Substitutions in a nanobody against a Pseudoclavibacter NERD domain-containing protein

The target is a NERD domain-containing protein from Pseudoclavibacter sp. AY1F1, possibly a single domain of it.

Target sequence: MIVQGRSMLLLDLKYYASGDVTWFSPDGDYLLCRDNPTGREIGSPRRMSRNMKMAHSRFKALFPDHDVRAYVVLIPTNAGLGEIARGTAWPGHVPLVGLPDILDVLRATPQSYAENATDAELRTLLNG

Starting nanobody, numbered sequentially along the chain: EVQLVESGGGLVQAGGSLRLSCVASGIIIEDNVMAWYRQPPGNERDWVATIHYDELDYADSVKGRFTVSRDNAKNTLYLQMNSLEPEDTATYYCWDVNNVIWGQGTLVTVSS

A model of the two together, with the target as the first chain:
Amino acid sequence: MIVQGRSMLLLDLKYYASGDVTWFSPDGDYLLCRDNPTGREIGSPRRMSRNMKMAHSRFKALFPDHDVRAYVVLIPTNAGLGEIARGTAWPGHVPLVGLPDILDVLRATPQSYAENATDAELRTLLNG
Amino acid sequence: EVQLVESGGGLVQAGGSLRLSCVASGIIIEDNVMAWYRQPPGNERDWVATIHYDELDYADSVKGRFTVSRDNAKNTLYLQMNSLEPEDTATYYCWDVNNVIWGQGTLVTVSS
Repeated sequence: MIVQGRSMLLLDLKYYASGDVTWFSPDGDYLLCRDNPTGREIGSPRRMSRNMKMAHSRFKALFPDHDVRAYVVLIPTNAGLGEIARGTAWPGHVPLVGLPDILDVLRATPQSYAENATDAELRTLLNG
Repeated sequence: EVQLVESGGGLVQAGGSLRLSCVASGIIIEDNVMAWYRQPPGNERDWVATIHYDELDYADSVKGRFTVSRDNAKNTLYLQMNSLEPEDTATYYCWDVNNVIWGQGTLVTVSS
């Protein structure tokens, strides 16, 4: 969880080997990966749970003074993150995003009260 | 389905003004954190401005020159750009921060 100003960001970090791939979910229950050069599905399907949506709802009820947002973040373990097919989201409409998207979220999030993370801190994580 | 459609870009002389619009559907912009980003030719996308309810924030490079606003009845986000400089040349994107949805962008070219 990151608290930045009036915003409260709930992040679920998912570590995947990636490359020239597309992440997608035709049924909304499992995350699949397609190798773009071959068009073939690769790896094993990964179940997409509702835990992040339930956490989002709980924190909204506990912290009514905050803008509570939830994201599932794909973190590449080797070759860069592939692309995420349009409309791919975790159950309950929780966005599925890459690490660059979260850097943009933090950059766009007002910092008027307190700062728990910065763009520089996240860029350090990306480089480590 | 969330869609964001930007408009209002074009060619303008340095010192001039433009007003960009972003019409939203599938969300109510009043409820979400909404932002403007820009991507200069050959460079990374960079944050410009944010609006959430009555909370406004701006990048230092545009403070005092740009104003973000919205019309809730039209579900439309605006960026008023004054005192434009050649360095403001970029494709400008409307962004729904909550849903991580981008528009297709509108090109602004500022000539000297």

Every structure and outcome here is a computed prediction, with no affinity measurement behind it.

Step 1 applies T50K/V100S to the starting design, the first reference, and predicted affinity is far lower. In the reference, binder T50 in CDR2 hydrogen bonds to the backbone of target A108 and lies against A108 and P110. Binder V100 in CDR3 rests on target Y71, P95, V97 and D101. The variant cannot be placed reliably. A long, charged lysine may crowd the first site, and serine may leave the largely nonpolar second site underfilled.

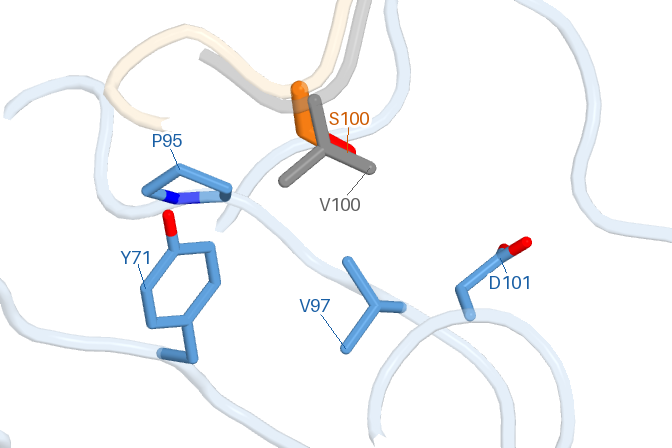
V100S beside target Y71, P95, V97 and D101, with the old side chain gray, the new one orange and target residues blue. Dashes in these pictures mark polar contacts in a single prediction; a bond that most other predictions lack is treated as absent in the text.

Step 2, H52E/N99F, is computed to be strongly unfavorable. Binder H52 in CDR2 lies against target D67, while N99 in CDR3 only grazes target P95. No dependable binding mode emerges. Repulsion between the new glutamate and D67 is plausible, although the bulky phenylalanine could also contribute.

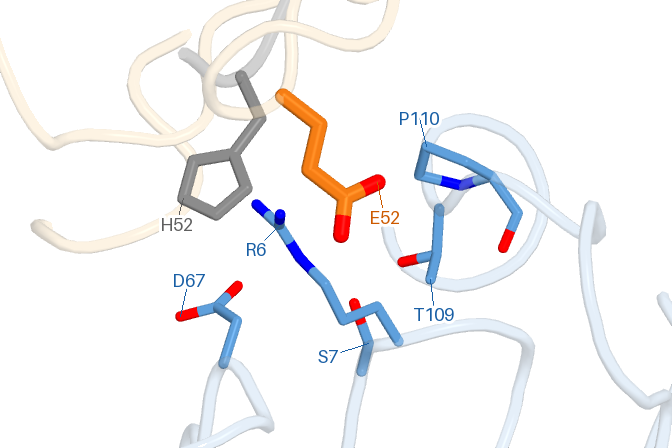
H52E overlaid on the reference pose, near target R6, D67 and P110.

Step 3 tries E55P/V97T, and the pair is predicted to be very harmful. Binder E55 contacts target P110 and hydrogen bonds to S112. Binder V97 touches target V105 and bonds to Y71 through its own backbone. The variant's placement is uncertain. Proline may distort CDR2, and threonine brings a hydroxyl to a nonpolar contact.

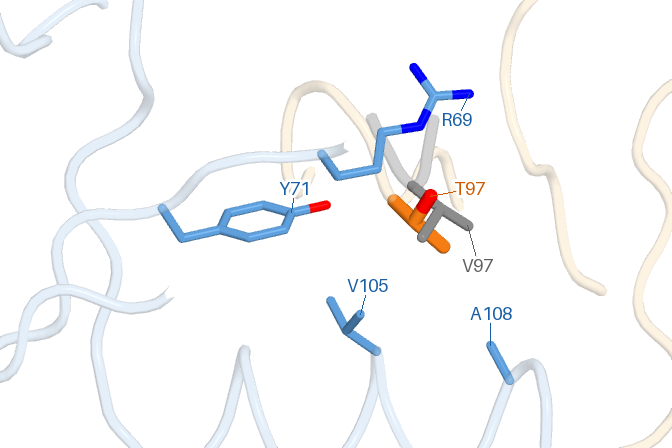
V97T among target R69, Y71, V105 and A108.

With H52Y/D57E in step 4, predicted affinity is higher. Binder Y52 keeps the contact with target D67 and adds a hydrogen bond to its backbone. Binder D57 hardly reached target P110 and Q111, whereas E57, one methylene longer, lies against both and bonds to the Q111 backbone. Either gain could outweigh the contact that binder V100 loses with target D101. This variant becomes the reference.

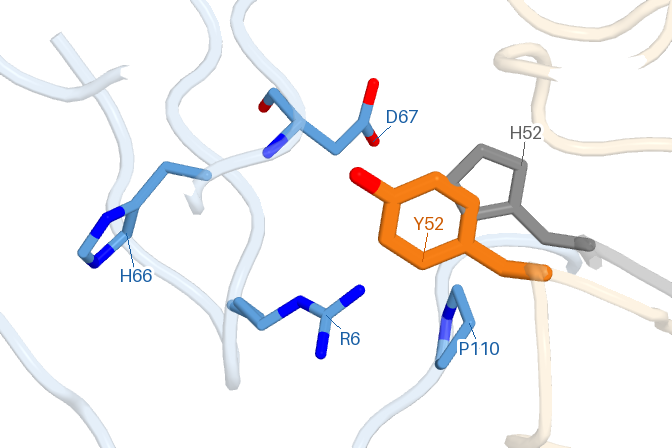
H52Y next to target R6, H66, D67 and P110.

Step 5 introduces T50P/Y52M, which is computed to be highly unfavorable. The substitutions remove the binder hydroxyls available for bonding to the target backbone at A108 and D67, and proline also constrains the binder's main chain. These are only possible causes, since the modelled complex is unreliable.

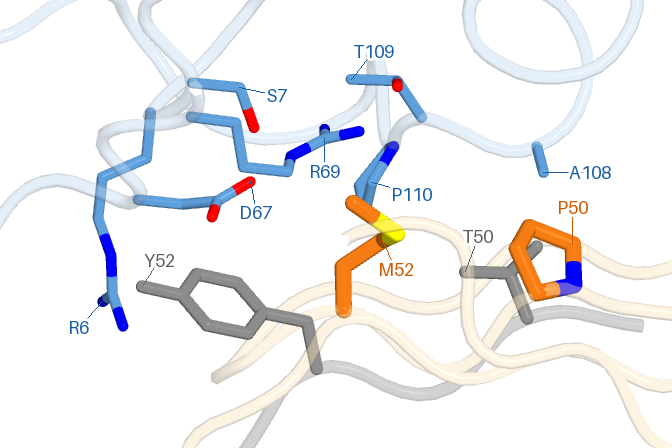
T50P/Y52M overlaid on the reference pose, near target D67, A108 and P110.

In step 6, Y53F/N98D gives much lower predicted affinity. Binder Y53 in CDR2 only brushes target R6, but N98 in CDR3 now hydrogen bonds to target D67 and lies against R69. The variant finds no convincing placement. Aspartate lacks the amide donor of asparagine and would set a negative charge near D67, making it the likelier cause.

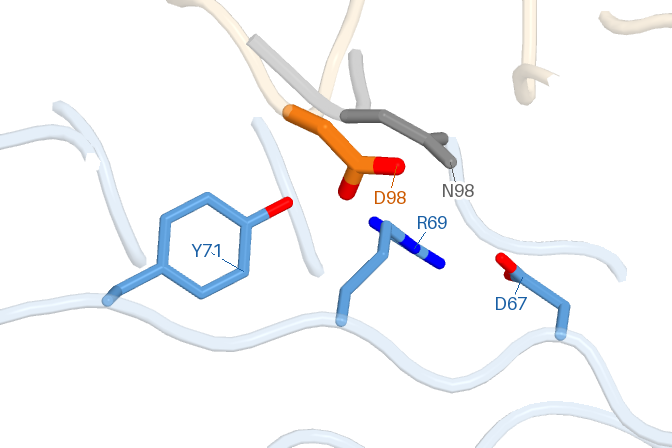
N98D overlaid on the reference pose, beside target D67, R69 and Y71.

Step 7, Y52A/Y53L, is predicted to be helpful. Binder A52 gives up the tyrosine's bond to target D67 and touches P110 instead. Binder L53 settles against target R6, H66 and D67, where Y53 had almost no contact. Elsewhere, binder V33 meets target R69, and binder E1 and D46 form salt bridges with target R86 and R107, respectively. Removing two large rings may let CDR2 sit closer, and the bond from Y52 appears dispensable. Both substitutions join the reference.

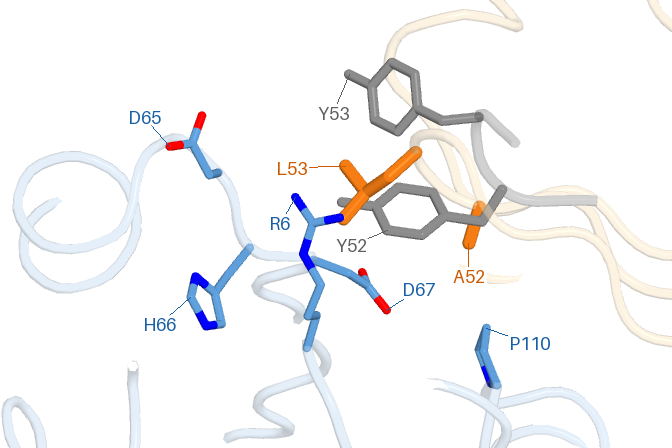
Y52A/Y53L with target R6, D65, H66, D67 and P110.

For N98Y/N99Q in step 8, predicted affinity is far lower. Binder N98 rests on target R69, and N99 sits at the fringe of target H93 and P95. Both replacements are larger and may fit the CDR3 turn poorly, but there is no trustworthy complex in which to check.

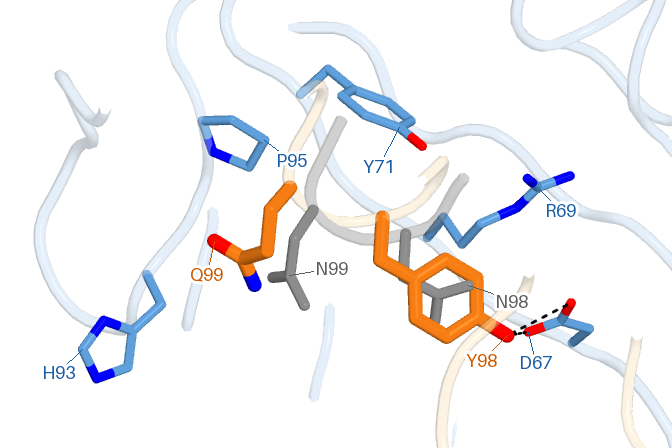
N98Y/N99Q near target D67, R69, Y71, H93 and P95.

Step 9 makes T50V/A52L, predicted to be very harmful. Valine resembles threonine in shape but cannot make its hydrogen bond to target A108. Leucine adds bulk where binder A52 meets target P110. Either might explain why the variant has no well-defined position on the target.

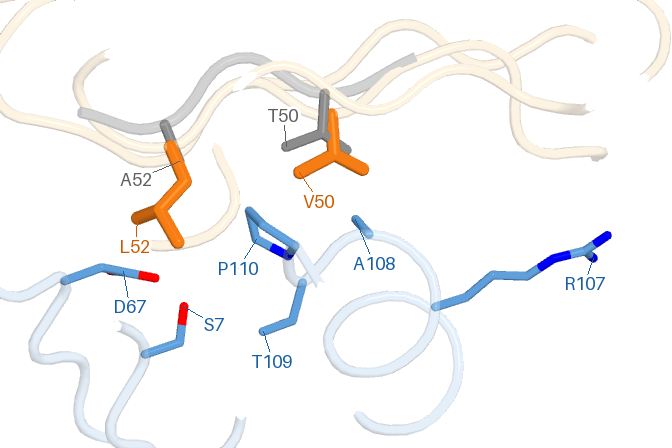
T50V/A52L overlaid on the reference pose, near target D67, A108 and P110.

D54H/W95M, in step 10, is predicted to be harmless, though no real gain. Binder H54 reaches target R6, where D54 had no lasting contact. In CDR3, binder M95 keeps the tryptophan's contacts with target D104 and V105 but loses A108. Binder E55 and W102 pick up contacts, while A52 and L53 shed some. The gains and losses may cancel, and the reference is unchanged.

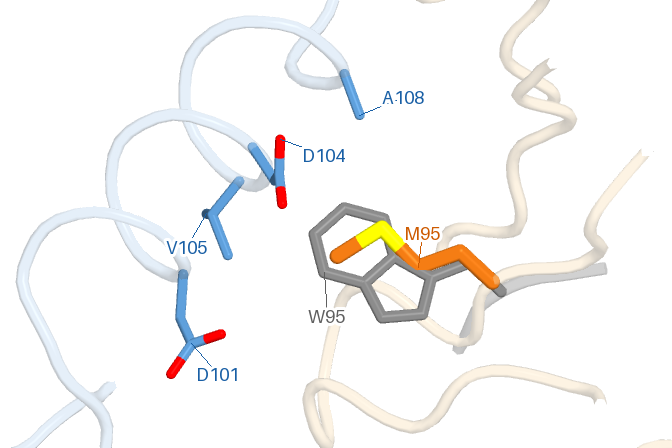
W95M against target D101, D104, V105 and A108.

Step 11 tests E57R/V97I, and the result is computed to be strongly unfavorable. Binder R57 still touches target P110 and Q111, but its hydrogen bond moves from the backbone of Q111 to that of T109. Binder I97 keeps the valine's contacts and adds target A108. Binder E55 gains bonds to the target backbone, while E1, V33 and L53 lose contacts. This mixed picture does not explain so large a drop.

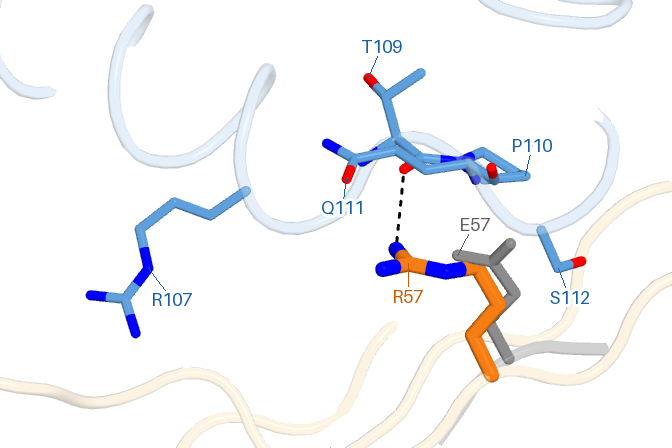
E57R beside target R107, T109, P110, Q111 and S112.

Step 12, E57G/W95Y, leaves predicted affinity much lower. Binder G57 has no side chain to hold target P110 and Q111. Binder Y95 touches only target D104, giving up V105 and A108. The nanobody shifts, and its E1, A52 and L53 lose contacts too, which suggests that weakening both loops unseats it.

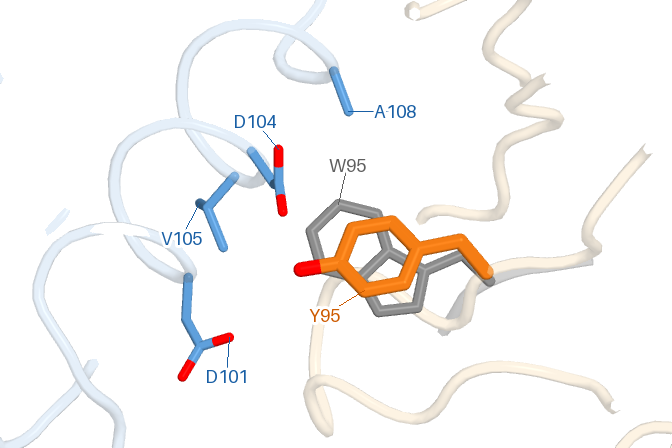
W95Y facing target D101, D104, V105 and A108.

In step 13, N98D/N99H is predicted to be highly harmful. Binder D98 still lies against target R69 but brings its negative charge close to D67, supporting the repulsion suspected in step 6. Binder H99 remains as peripheral as the asparagine. Binder L53 also loses target R6 and H66, and new contacts from E55 apparently do not compensate.

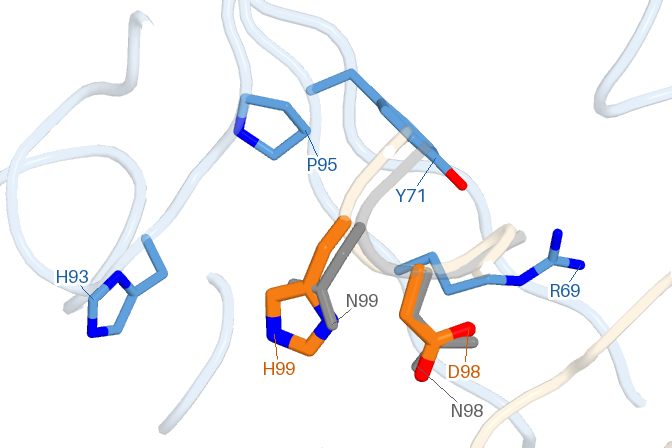
N98D/N99H with target R69, Y71, H93 and P95.

Step 14 combines T50L/E57Y, and predicted affinity is far lower. Leucine cannot reproduce the bond from binder T50 to target A108, and tyrosine replaces the carboxylate beside target Q111 with a large ring. Crowding around target P110 is conceivable, but the model is too uncertain to show it.

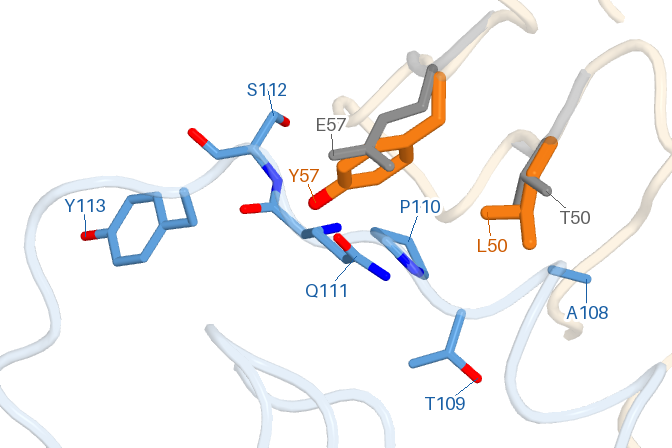
T50L/E57Y overlaid on the reference pose, along target A108 to Y113.

Step 15, E57D/V100W, is computed to be unfavorable. The shorter binder D57 keeps target P110 and the bond to the Q111 backbone, but no longer lies against Q111. Binder W100 retains the valine's partners and adds target V105. Binder E55 gains contacts, yet the salt bridges from E1 and D46 disappear, as does the contact of L53 with target R6. The shorter acid or the larger ring may disturb the overall seating.

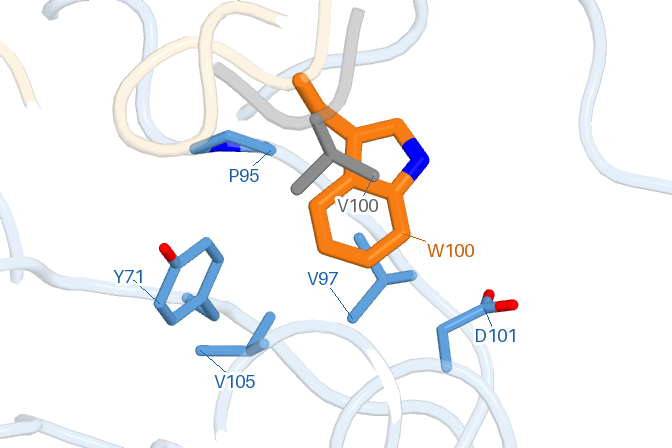
V100W among target Y71, P95, V97, D101 and V105.

With E57L/V100M in step 16, predicted affinity is much lower. Binder L57 touches only target P110, losing Q111 and its hydrogen bond. Binder M100 adds target V105, as tryptophan did, while the E1 salt bridge and the contact of L53 with target R6 are again lost. The steeper drop than in step 15 may reflect the missing backbone bond, although both positions differ.

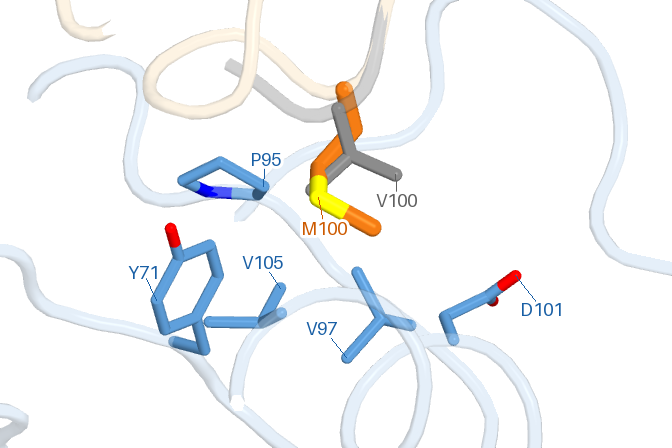
V100M among target Y71, P95, V97, D101 and V105.

Step 17 makes M34L/E55V, which is predicted to be helpful. Binder position 34 in CDR1 has no persistent target contact before or after, so any effect there would be indirect. Binder E55 only skimmed target R6, P110 and S112, whereas V55 rests on Y113, which binder L53 now reaches too. A small nonpolar cluster on that ring may outweigh the loss of the E1 salt bridge. Both substitutions are kept.

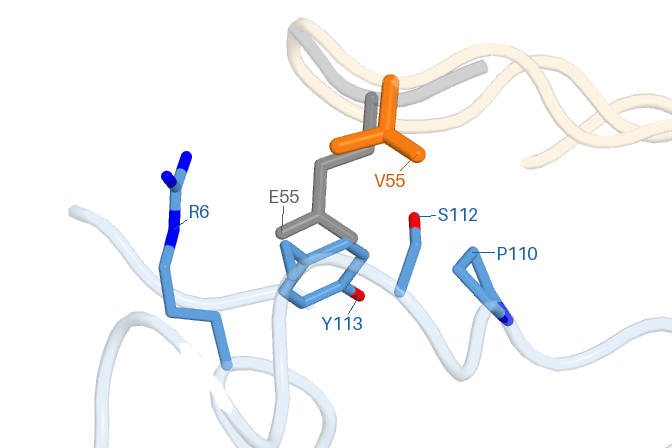
E55V near target R6, P110, S112 and Y113.

This variant, M34L/H52A/Y53L/E55V/D57E relative to the start, is the best overall. Its predicted affinity is far higher than the starting design's, and its interface is modelled with confidence.

Final sequence: EVQLVESGGGLVQAGGSLRLSCVASGIIIEDNVLAWYRQPPGNERDWVATIALDVLEYADSVKGRFTVSRDNAKNTLYLQMNSLEPEDTATYYCWDVNNVIWGQGTLVTVSS

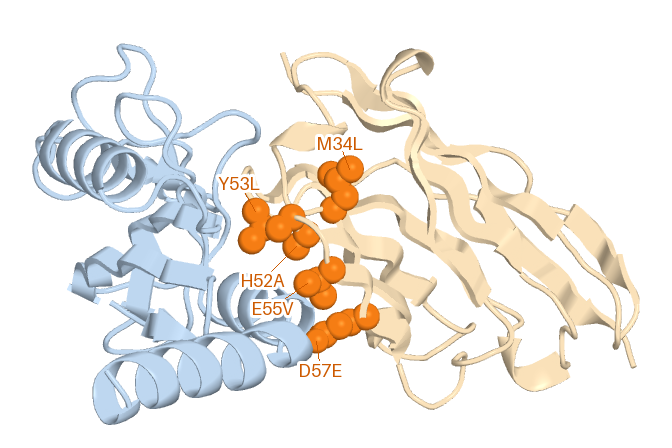
The final complex, with the target pale blue, the binder pale orange and side chains that differ from the start as orange spheres.

The predictions favor a binder that covers the target helix around D104 to A108 and the segment from P110 to Y113. Binder framework residues Y37 and W47 lie on the helix, with Y37 bonding to the D104 backbone. Position 95 suits a large nonpolar side chain, tryptophan or possibly methionine. Valines at binder 97 and 100 cover the patch around target Y71, and binder V33 and N98 meet target R69.

In CDR2, the predictions favor threonine at 50 for its bond to target A108, alanine at 52, and aliphatic side chains at 53 and 55 against target Y113. In the final model, binder D54 forms a salt bridge with target R6, and binder E57 bonds to the backbone of target Q111 and S112 and to the S112 side chain.

The designs predicted to fare poorly include those that replace binder T50 or E57, put an acid at 52 or 98 near target D67, or change the size of V100. Because substitutions always come in pairs, these single-position preferences remain inferences.